Scientist: A single tryptophan stands out in the largely helical binding site of our target, an IS200/IS605 family transposase. The binder is a 94-residue minibinder.

Target: MGSTHSSLHYHLVFSTRKRESWFEADFRPPLFAYLGGVVRGLKGVPHAVGGVADHVHLLVGLRPAHCLSDFMRDLKADSSKWIKGKLQRKAFGWQSGYGAFSVGAPDLEKVRQYVLSQEEHHRKLSFEDEYLAFLRRGLVEYDERYLWG

Starting binder: DEAREEAAKEAIRLFKEAYEEAGGNIDKALFILEVRAARNGYEPKKVKLMFEEAKKILKDNEDAVDQLDKFALGYEFVPETQGDAPPFKELRER

This is the structural model for those sequences.
């Protein structure tokens, strides 16, 4: 192939609709495996997947050919279908948006550990405060009325 | 060869146990197996064999087969679990 070389990594975050607590502890490990599988099926690299009852974090590597918005749409649509089937609940849904934050190569291990430590972080910091911190640190403008919906 | 044959027999046994526990409901049986695989850190080869048994029942249900393939793909490349729970491949005697 050609000589194109890239290091394109994203920390992805999205919650269930209205922050509803759908993911019980026993559900999380198979959920993380499935999310990783969808990322691989979309030709991405799942470096880490984590989450708690109402949201997930992924650290992924993407190729220059990936369109981030298409990738996120497909990831959320596929996983939503899987989750609805496994929970036998048509009411399940993801929030309509997502957070995506670029991650430089020197920070990959730190972010990876952060993604893998979500249950510990949940004990210390609310998801709302966490997500707002990521938006501010990423210099992202936002409207609080539309964060989760 | 003998180790491979034993792994296949074990995989078939594990599938049948989950299928009976699920009362013959293939969707429920698959979820039981997915949870058990993730919690107990089954070898990916064993997970693949269990799912081959399930595919015989799923037949032409393309969506179910596709989902099973994606789970298996992610399971082979499963990242560590977070917090106090052990990672998939470290679901060991704790």
């Amino acid at each position: 192939m050609g000589s194109t070389h890239s290091s394109l990594h994203y920390h992805l975050v999205f919650s269930t609709r209205k922050r509803e607590s759908w993911f019980e502890a026993d559900f999380r490990p198979p959920l993380f495996a499935y999310l990783g599988g969808v990322v691989r099926g979309l030709k991405g690299v799942p470096h880490a997947v984590g989450g708690v009852a109402d949201h997930v974090h992924l650290l992924v590597g993407l190729r220059p050919a990936h369109c981030l918005s298409d990738f996120m749409r497909d990831l959320k649509a596929d996983s939503s279908k899987w989750i609805k089937g496994k929970l036998q609940r048509k009411a399940f849904g993801w929030q309509s948006g997502y957070g995506a934050f670029s991650v430089g190569a020197p920070d990959l291990e730190k972010v990876r550990q952060y993604v893998l430590s979500q249950e510990e972080h949940h004990r210390k910091l609310s998801f709302e405060d966490e997500y707002l911190a990521f938006l501010r640190r990423g210099l992202v403008e936002y409207d609080e009325r539309y964060l989760w919906g | 060869d003998e180790a491979r044959e034993e792994a296949a027999k074990e995989a078939i046994r594990l599938f049948k146990e989950a299928y009976e526990e699920a009362g013959g409901n293939i969707d429920k049986a698959l979820f039981i197996l997915e949870v058990r695989a993730a919690r107990n850190g089954y070898e990916p080869k064993k997970v693949k064999l269990m799912f081959e048994e399930a595919k015989k029942i799923l037949k032409d249900n393309e969506d179910a087969v596709d989902q099973l393939d994606k789970f298996a793909l992610g399971y082979e490349f499963v990242p560590e679990t977070q917090g106090d729970a052990p990672p998939f491949k470290e679901l060991r005697e704790r």

Every structure and outcome here is computed, not measured at the bench. Is D27N worth making in the binder?

Colleague: Probably, yes: a gain in binding is predicted. On helix 2, either side chain only grazes target K86, so local contacts don't explain it. Elsewhere, binder F77 gains packing on target H47 and A48. This mutant becomes the parent, the best design so far, on which mutations are made.

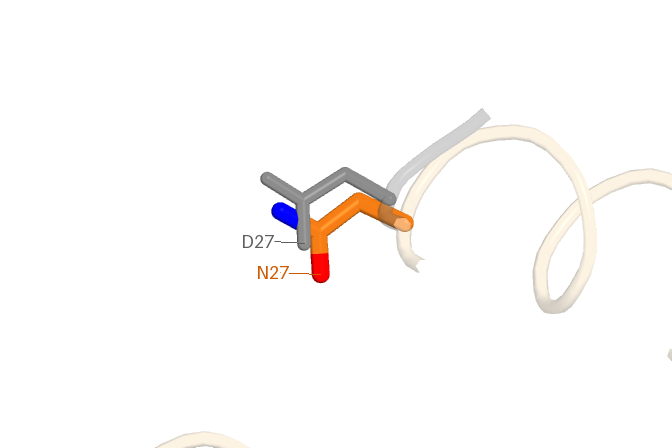
D27N, with the old side chain gray and the new orange; target residues, blue in close-ups, are too distant to appear here. Here and below, any dashes link polar atoms that lie close in one sampled model; a bond that most other predictions lack is treated as absent in the text.

Scientist: Is L73K an improvement over the parent?

Colleague: No, it's a predicted step backward. On helix 4, binder L73 lies against target R40 and hydrogen-bonds to it through the backbone. Lysine keeps the bond but loses the packing, and the binder shifts. A positive charge beside arginine is probably unwelcome.

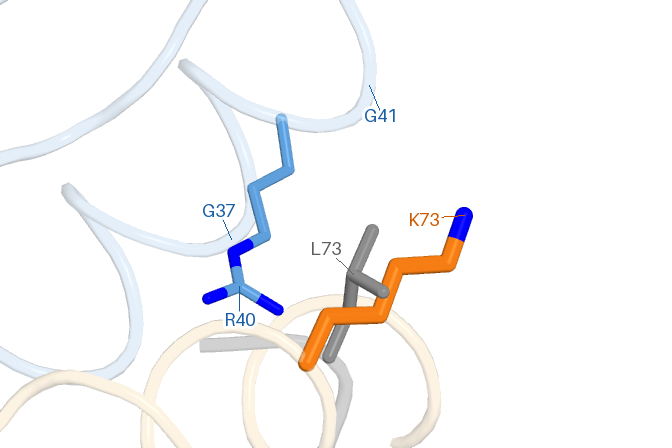
L73K beside target G37, R40 and G41.

Scientist: Would F77W impair recognition of the target?

Colleague: No, recognition is predicted to stay steady. On helix 4, tryptophan's ring NH allows a hydrogen bond to the backbone of target P46, but the binder moves and this position loses target H47 and A48. Gain and loss may cancel, and the parent stays.

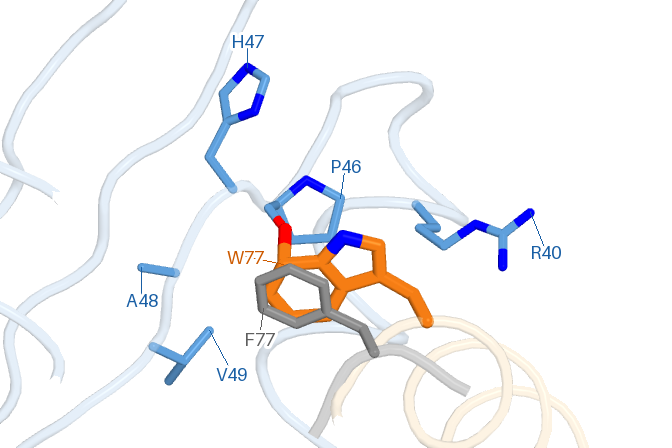
F77W near target R40 and P46 through V49.

Scientist: What does L30Y+F31Y+R92Q do to binding?

Colleague: It weakens predicted binding sharply. On helix 2, binder Y31 keeps target F27 and K86 but loses P30, while binder Y30 and Q92 only brush the target. The pose changes too. An added hydroxyl may suit the nonpolar patch poorly, though F31Y isn't isolated.

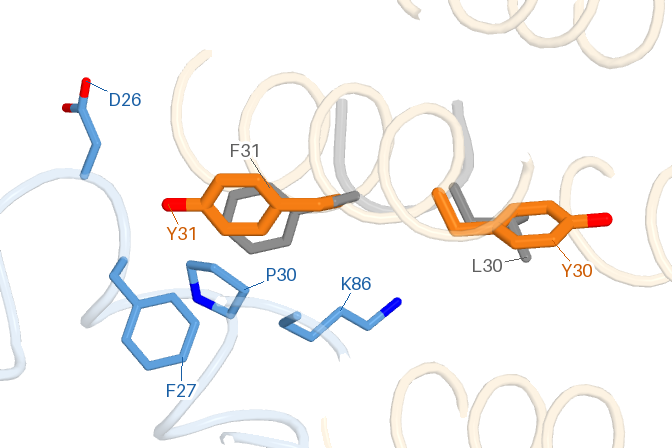
L30Y+F31Y with target D26, F27, P30 and K86.

Scientist: How would you categorise V35N+Q67L+L91W?

Colleague: As strongly affinity-reducing, in the prediction. In the parent, Q67 on helix 4 rests against target Y34 and W82, V35 skims target D26 and P30, and L91 makes no lasting contact. The mutant has no reliable placement, so its contacts can't identify a culprit.

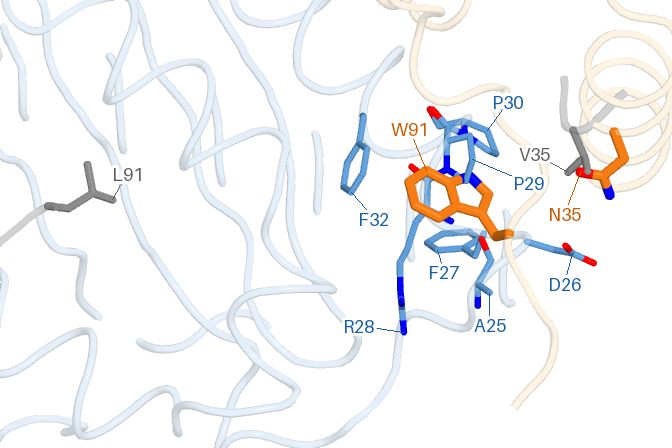
V35N and L91W overlaid on the parent's pose, near target D26, P29, P30 and F32.

Scientist: Summarise the consequence of E34K+P87I+L91R.

Colleague: Greatly reduced binding is predicted, with no trustworthy pose. Binder E34 on helix 2 forms a salt bridge with target K86, whereas the parent's P87 and L91 have no steady partners. Reversing that charge could turn attraction into repulsion, but all three mutations remain suspects.

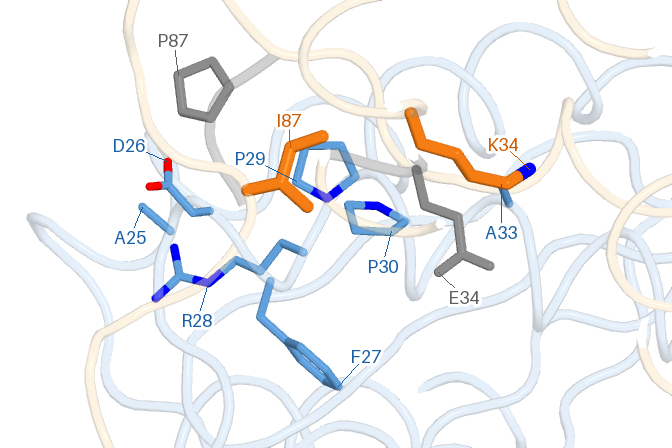
E34K and P87I overlaid on the parent's pose, near target A25 through P30 and A33.

Scientist: Is L30D+P87L worth it?

Colleague: Probably not; binding is predicted to fall. Binder L87 on helix 5 gains packing on target R28, P29 and F32, but the binder shifts and its F77 loses target H47. Binder position 30 still hardly reaches target K86. New contacts alone don't guarantee a gain.

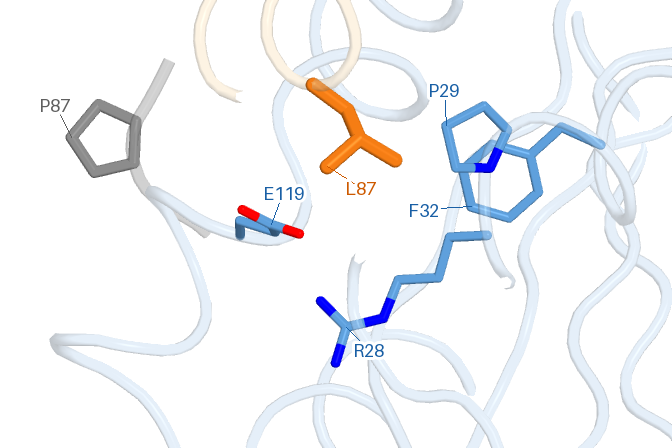
P87L near target R28, P29 and F32, with the parent overlaid on the new pose.

Scientist: Does K70H improve on the parent?

Colleague: No, it's a large predicted step backward. Binder K70 on helix 4 lies along target Y34 and G37 and forms a salt bridge with D78. Histidine hydrogen-bonds to target Y34 and adds V38, but loses D78. Being shorter and mostly uncharged, it probably can't replace that ion pair.

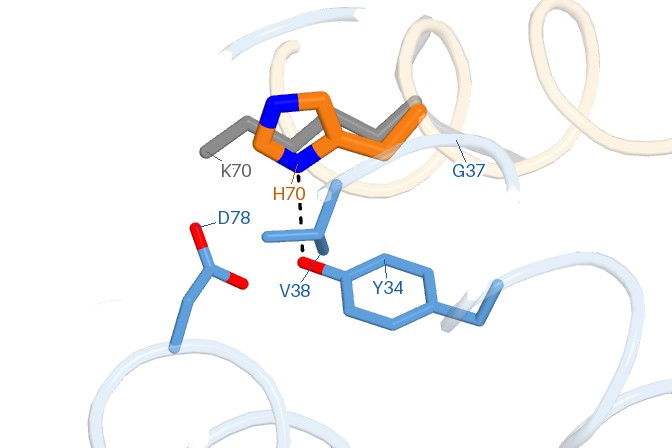
K70H among target Y34, G37, V38 and D78.

Scientist: R92E would impair recognition. True?

Colleague: Not true; predicted recognition holds steady. Neither side chain on helix 5 consistently meets the target, which may be why the charge reversal is tolerated. Binder Q82 gains target E119, and binder F77 trades target H47 and A48 for R40. The parent is unchanged.

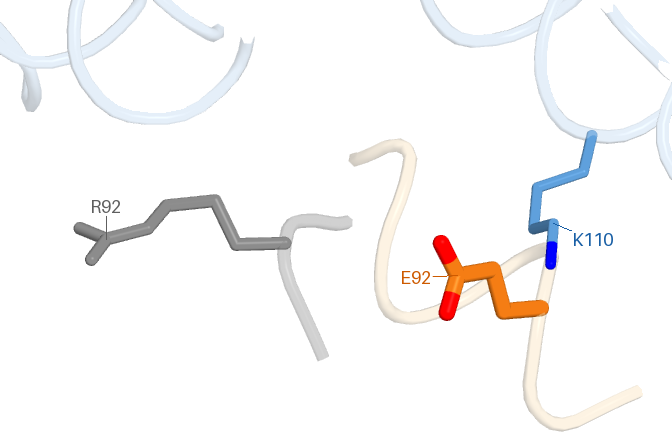
R92E and target K110, with the parent overlaid on the new pose.

Scientist: What does E34Y do to binding?

Colleague: It is predicted to weaken it severely. Tyrosine packs against target P30 and W82 but gives up the salt bridge to K86. The binder moves, and its N27 and Q67 hydrogen-bond to that lysine instead. Neutral partners seem a poor substitute for the carboxylate.

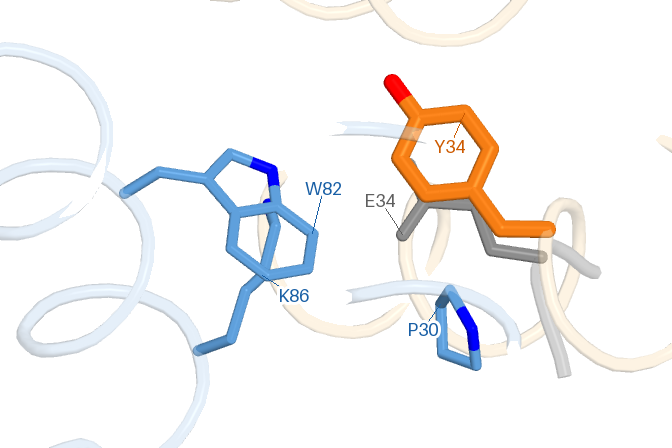
E34Y with target P30, W82 and K86.

Scientist: Which category does P87S fall into?

Colleague: Affinity-neutral, by prediction. Neither proline nor the small, polar serine holds a target contact here, so there is apparently little to lose or gain. The parent keeps proline.

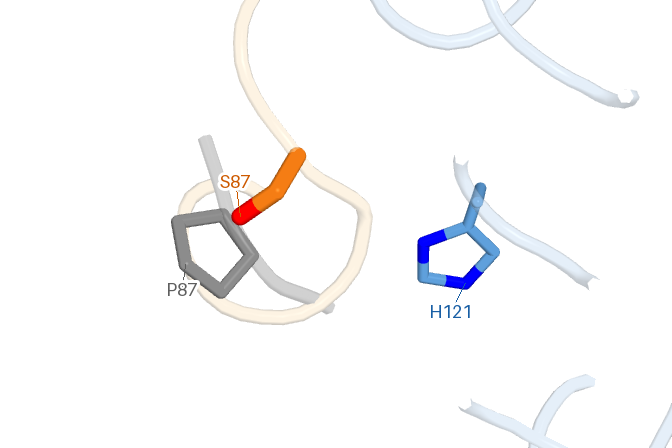
P87S with target H121.

Scientist: Can you sum up A38L+P87H?

Colleague: Enhanced binding is predicted. On helix 2, alanine reaches only target P29, while leucine covers P30 too. Binder H87 newly meets target P29 and F32. As the pose adjusts, binder T81 and Q82 gain hydrogen bonds to target R112 and V49 respectively, though binder R39 loses its salt bridge to target D26. Covering the nonpolar proline rings plausibly helps, but neither mutation earns sole credit. Both enter the parent.

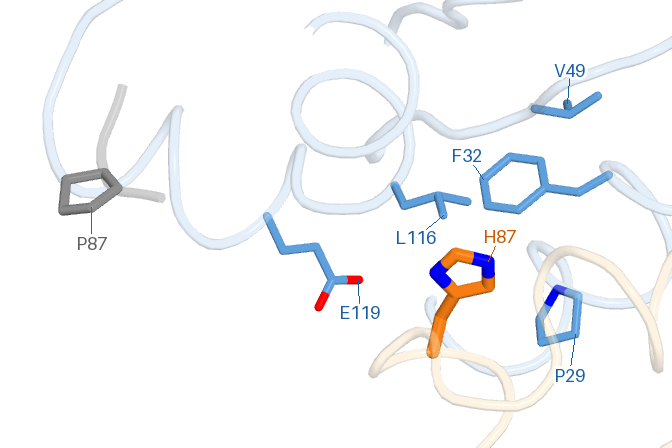
P87H near target P29, F32 and V49, with the previous parent overlaid on the new pose.

Scientist: Is Q67L worthwhile by itself?

Colleague: Probably not; binding is predicted to fall steeply. Glutamine lies against target Y34 and W82, and with leucine the binder has no dependable placement. A branched, nonpolar side chain may fit badly beside these rings and their polar groups. This mutation could also account for the earlier V35N+Q67L+L91W result.

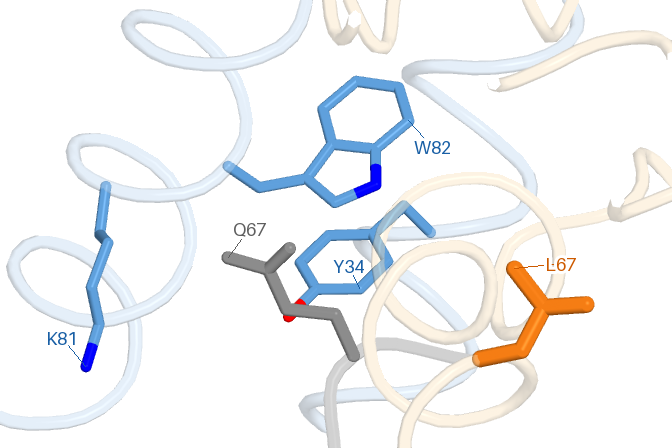
Q67L overlaid on the parent's pose, beside target Y34, K81 and W82.

Scientist: Is L30Y+Q82R+P86I better than the parent?

Colleague: No, it's predicted to be far worse. Binder Q82 on helix 4 touches target A48, V49 and L116 and hydrogen-bonds to the V49 backbone; arginine loses all of that. In the altered pose, binder I86 takes over bonding to V49 and covers target P29, F32 and A33, while binder Y30 meets target K86. But binder T81, H87 and F88 each lose a contact, so the rearrangement seems to cost more than it returns.

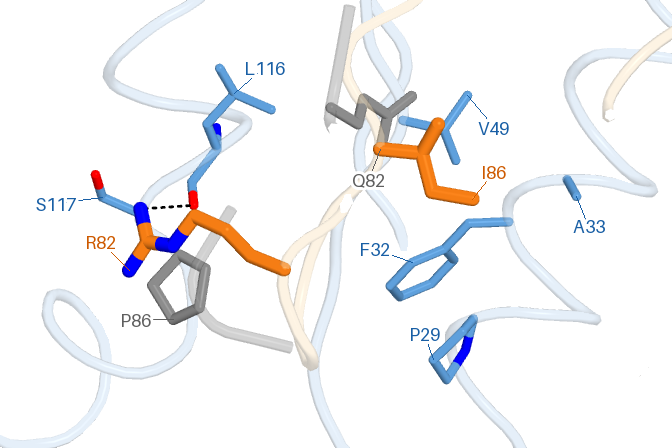
Q82R and P86I near target P29, F32, V49 and L116, with the parent overlaid on the new pose.

Scientist: Is it true that V35I+A54L+F77W would impair recognition?

Colleague: No, recognition is expected to improve. Binder F77 touches target R40 and P46, whereas tryptophan spans G36, P46, A48 and V49 and hydrogen-bonds to the P46 backbone. Binder L73 also gains target G37. Binder I35 remains marginal, and L54 on helix 3 has no steady target contact. Since F77W alone is neutral in the earlier parent, any benefit from it may depend on its companions or the changed pose. All three carry forward.

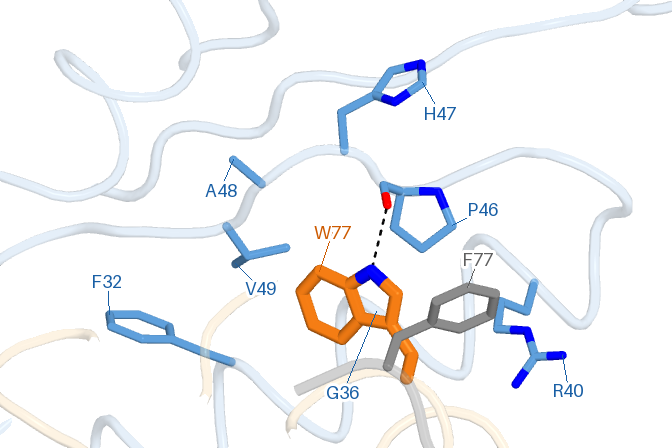
F77W among target G36, R40, P46, A48 and V49.

Scientist: How does E43P+H87P affect binding?

Colleague: Not notably; predicted binding holds steady. Binder position 43, in a loop, has no regular target partner either way, and proline at 87 keeps histidine's contacts with target P29 and F32. Histidine itself therefore seems dispensable in this pose. The parent stays.

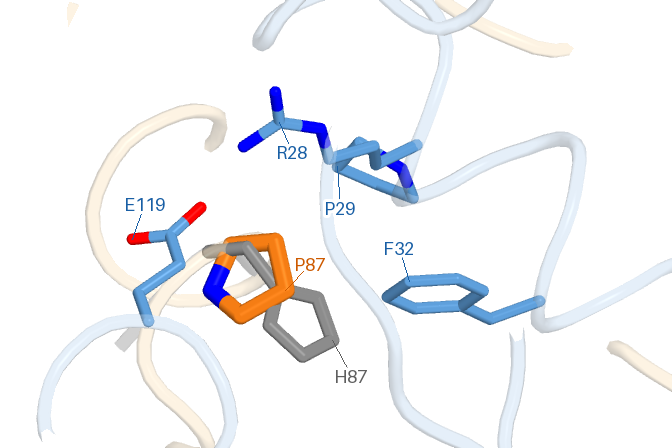
H87P near target R28, P29 and F32.

Scientist: How would you classify Q67A+K70R+W77F?

Colleague: As affinity-neutral in the prediction. Binder A67 only skims target Y34 and W82, R70 preserves the salt bridge to target D78, and F77 returns to target R40 and P46. Elsewhere, binder E80 gains a backbone hydrogen bond to target R112 as L73 loses its own to target R40. Effects may offset, but leucine's trouble at 67 now looks more like poor fit than a strict need for glutamine. These mutations aren't kept.

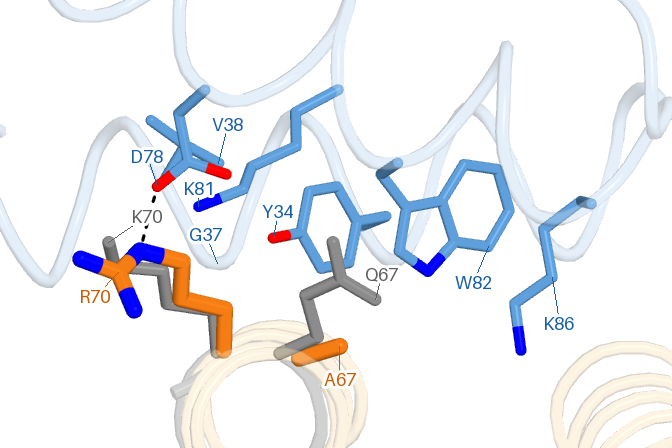
Q67A and K70R with target Y34, V38, D78 and W82.

Scientist: What is the consequence of L73K+Y75Q?

Colleague: Much reduced binding is predicted. The parent's L73 sits against target G37 and R40, while its Y75 has no stable target contact. The mutant can't be placed with confidence. L73K is already unfavorable alone in an earlier parent, and what Y75Q adds is unclear.

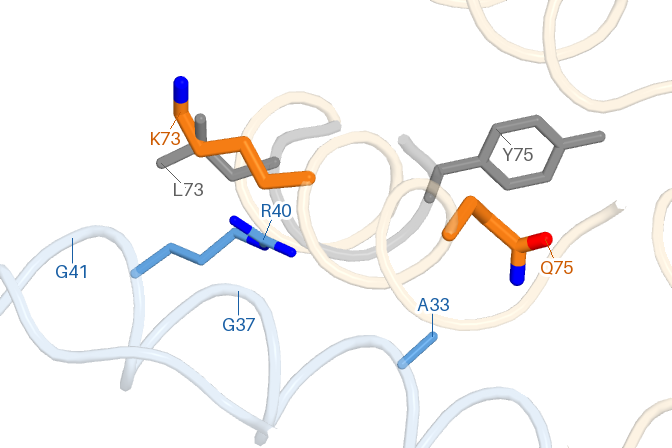
L73K+Y75Q with target A33, G37, R40 and G41.

Scientist: Which design comes out best overall?

Colleague: The one carrying D27N+V35I+A38L+A54L+F77W+P87H. It is predicted to bind far better than the starting binder, with a confidently modelled interface.

Its sequence: DEAREEAAKEAIRLFKEAYEEAGGNINKALFILEIRALRNGYEPKKVKLMFEELKKILKDNEDAVDQLDKFALGYEWVPETQGDAPHFKELRER

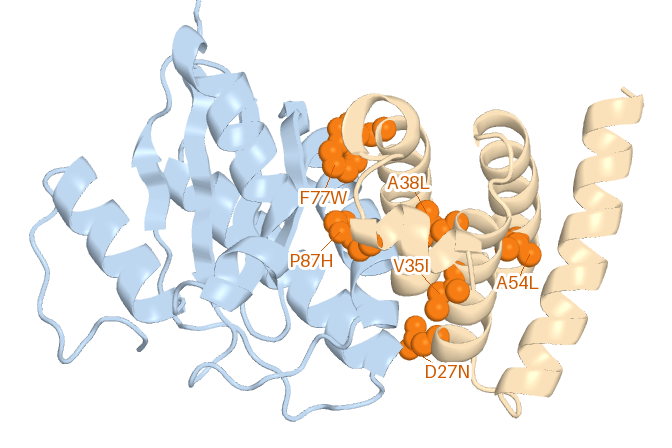
The whole final complex, with the target pale blue, the binder pale orange and side chains that differ from the start as orange spheres.

Scientist: So what does this target want from a binder?

Colleague: The predictions favor nonpolar packing flanked by matched charges. The best-supported pairs are an acid at binder 34 facing target K86 and a long, positive side chain at binder 70 facing target D78. Binder D63 also pairs with target K81, though no mutant tests it.

For packing, they favor phenylalanine at binder 31 against target F27 and P30, leucine at 73 against target G37 and R40, and an aromatic ring at 77 on the target strand around P46. Leucine at binder 38 and histidine or proline at 87 cover the patch around target P29. Glutamine suits binder 67, beside target Y34 and W82, and binder 82, beside the backbone of target V49. The support for binder 31, 38 and 82 comes only from combined mutations.

They argue against breaking the salt bridges at binder 34 and 70, putting lysine beside target R40, placing leucine at binder 67, and adding packing that displaces established contacts.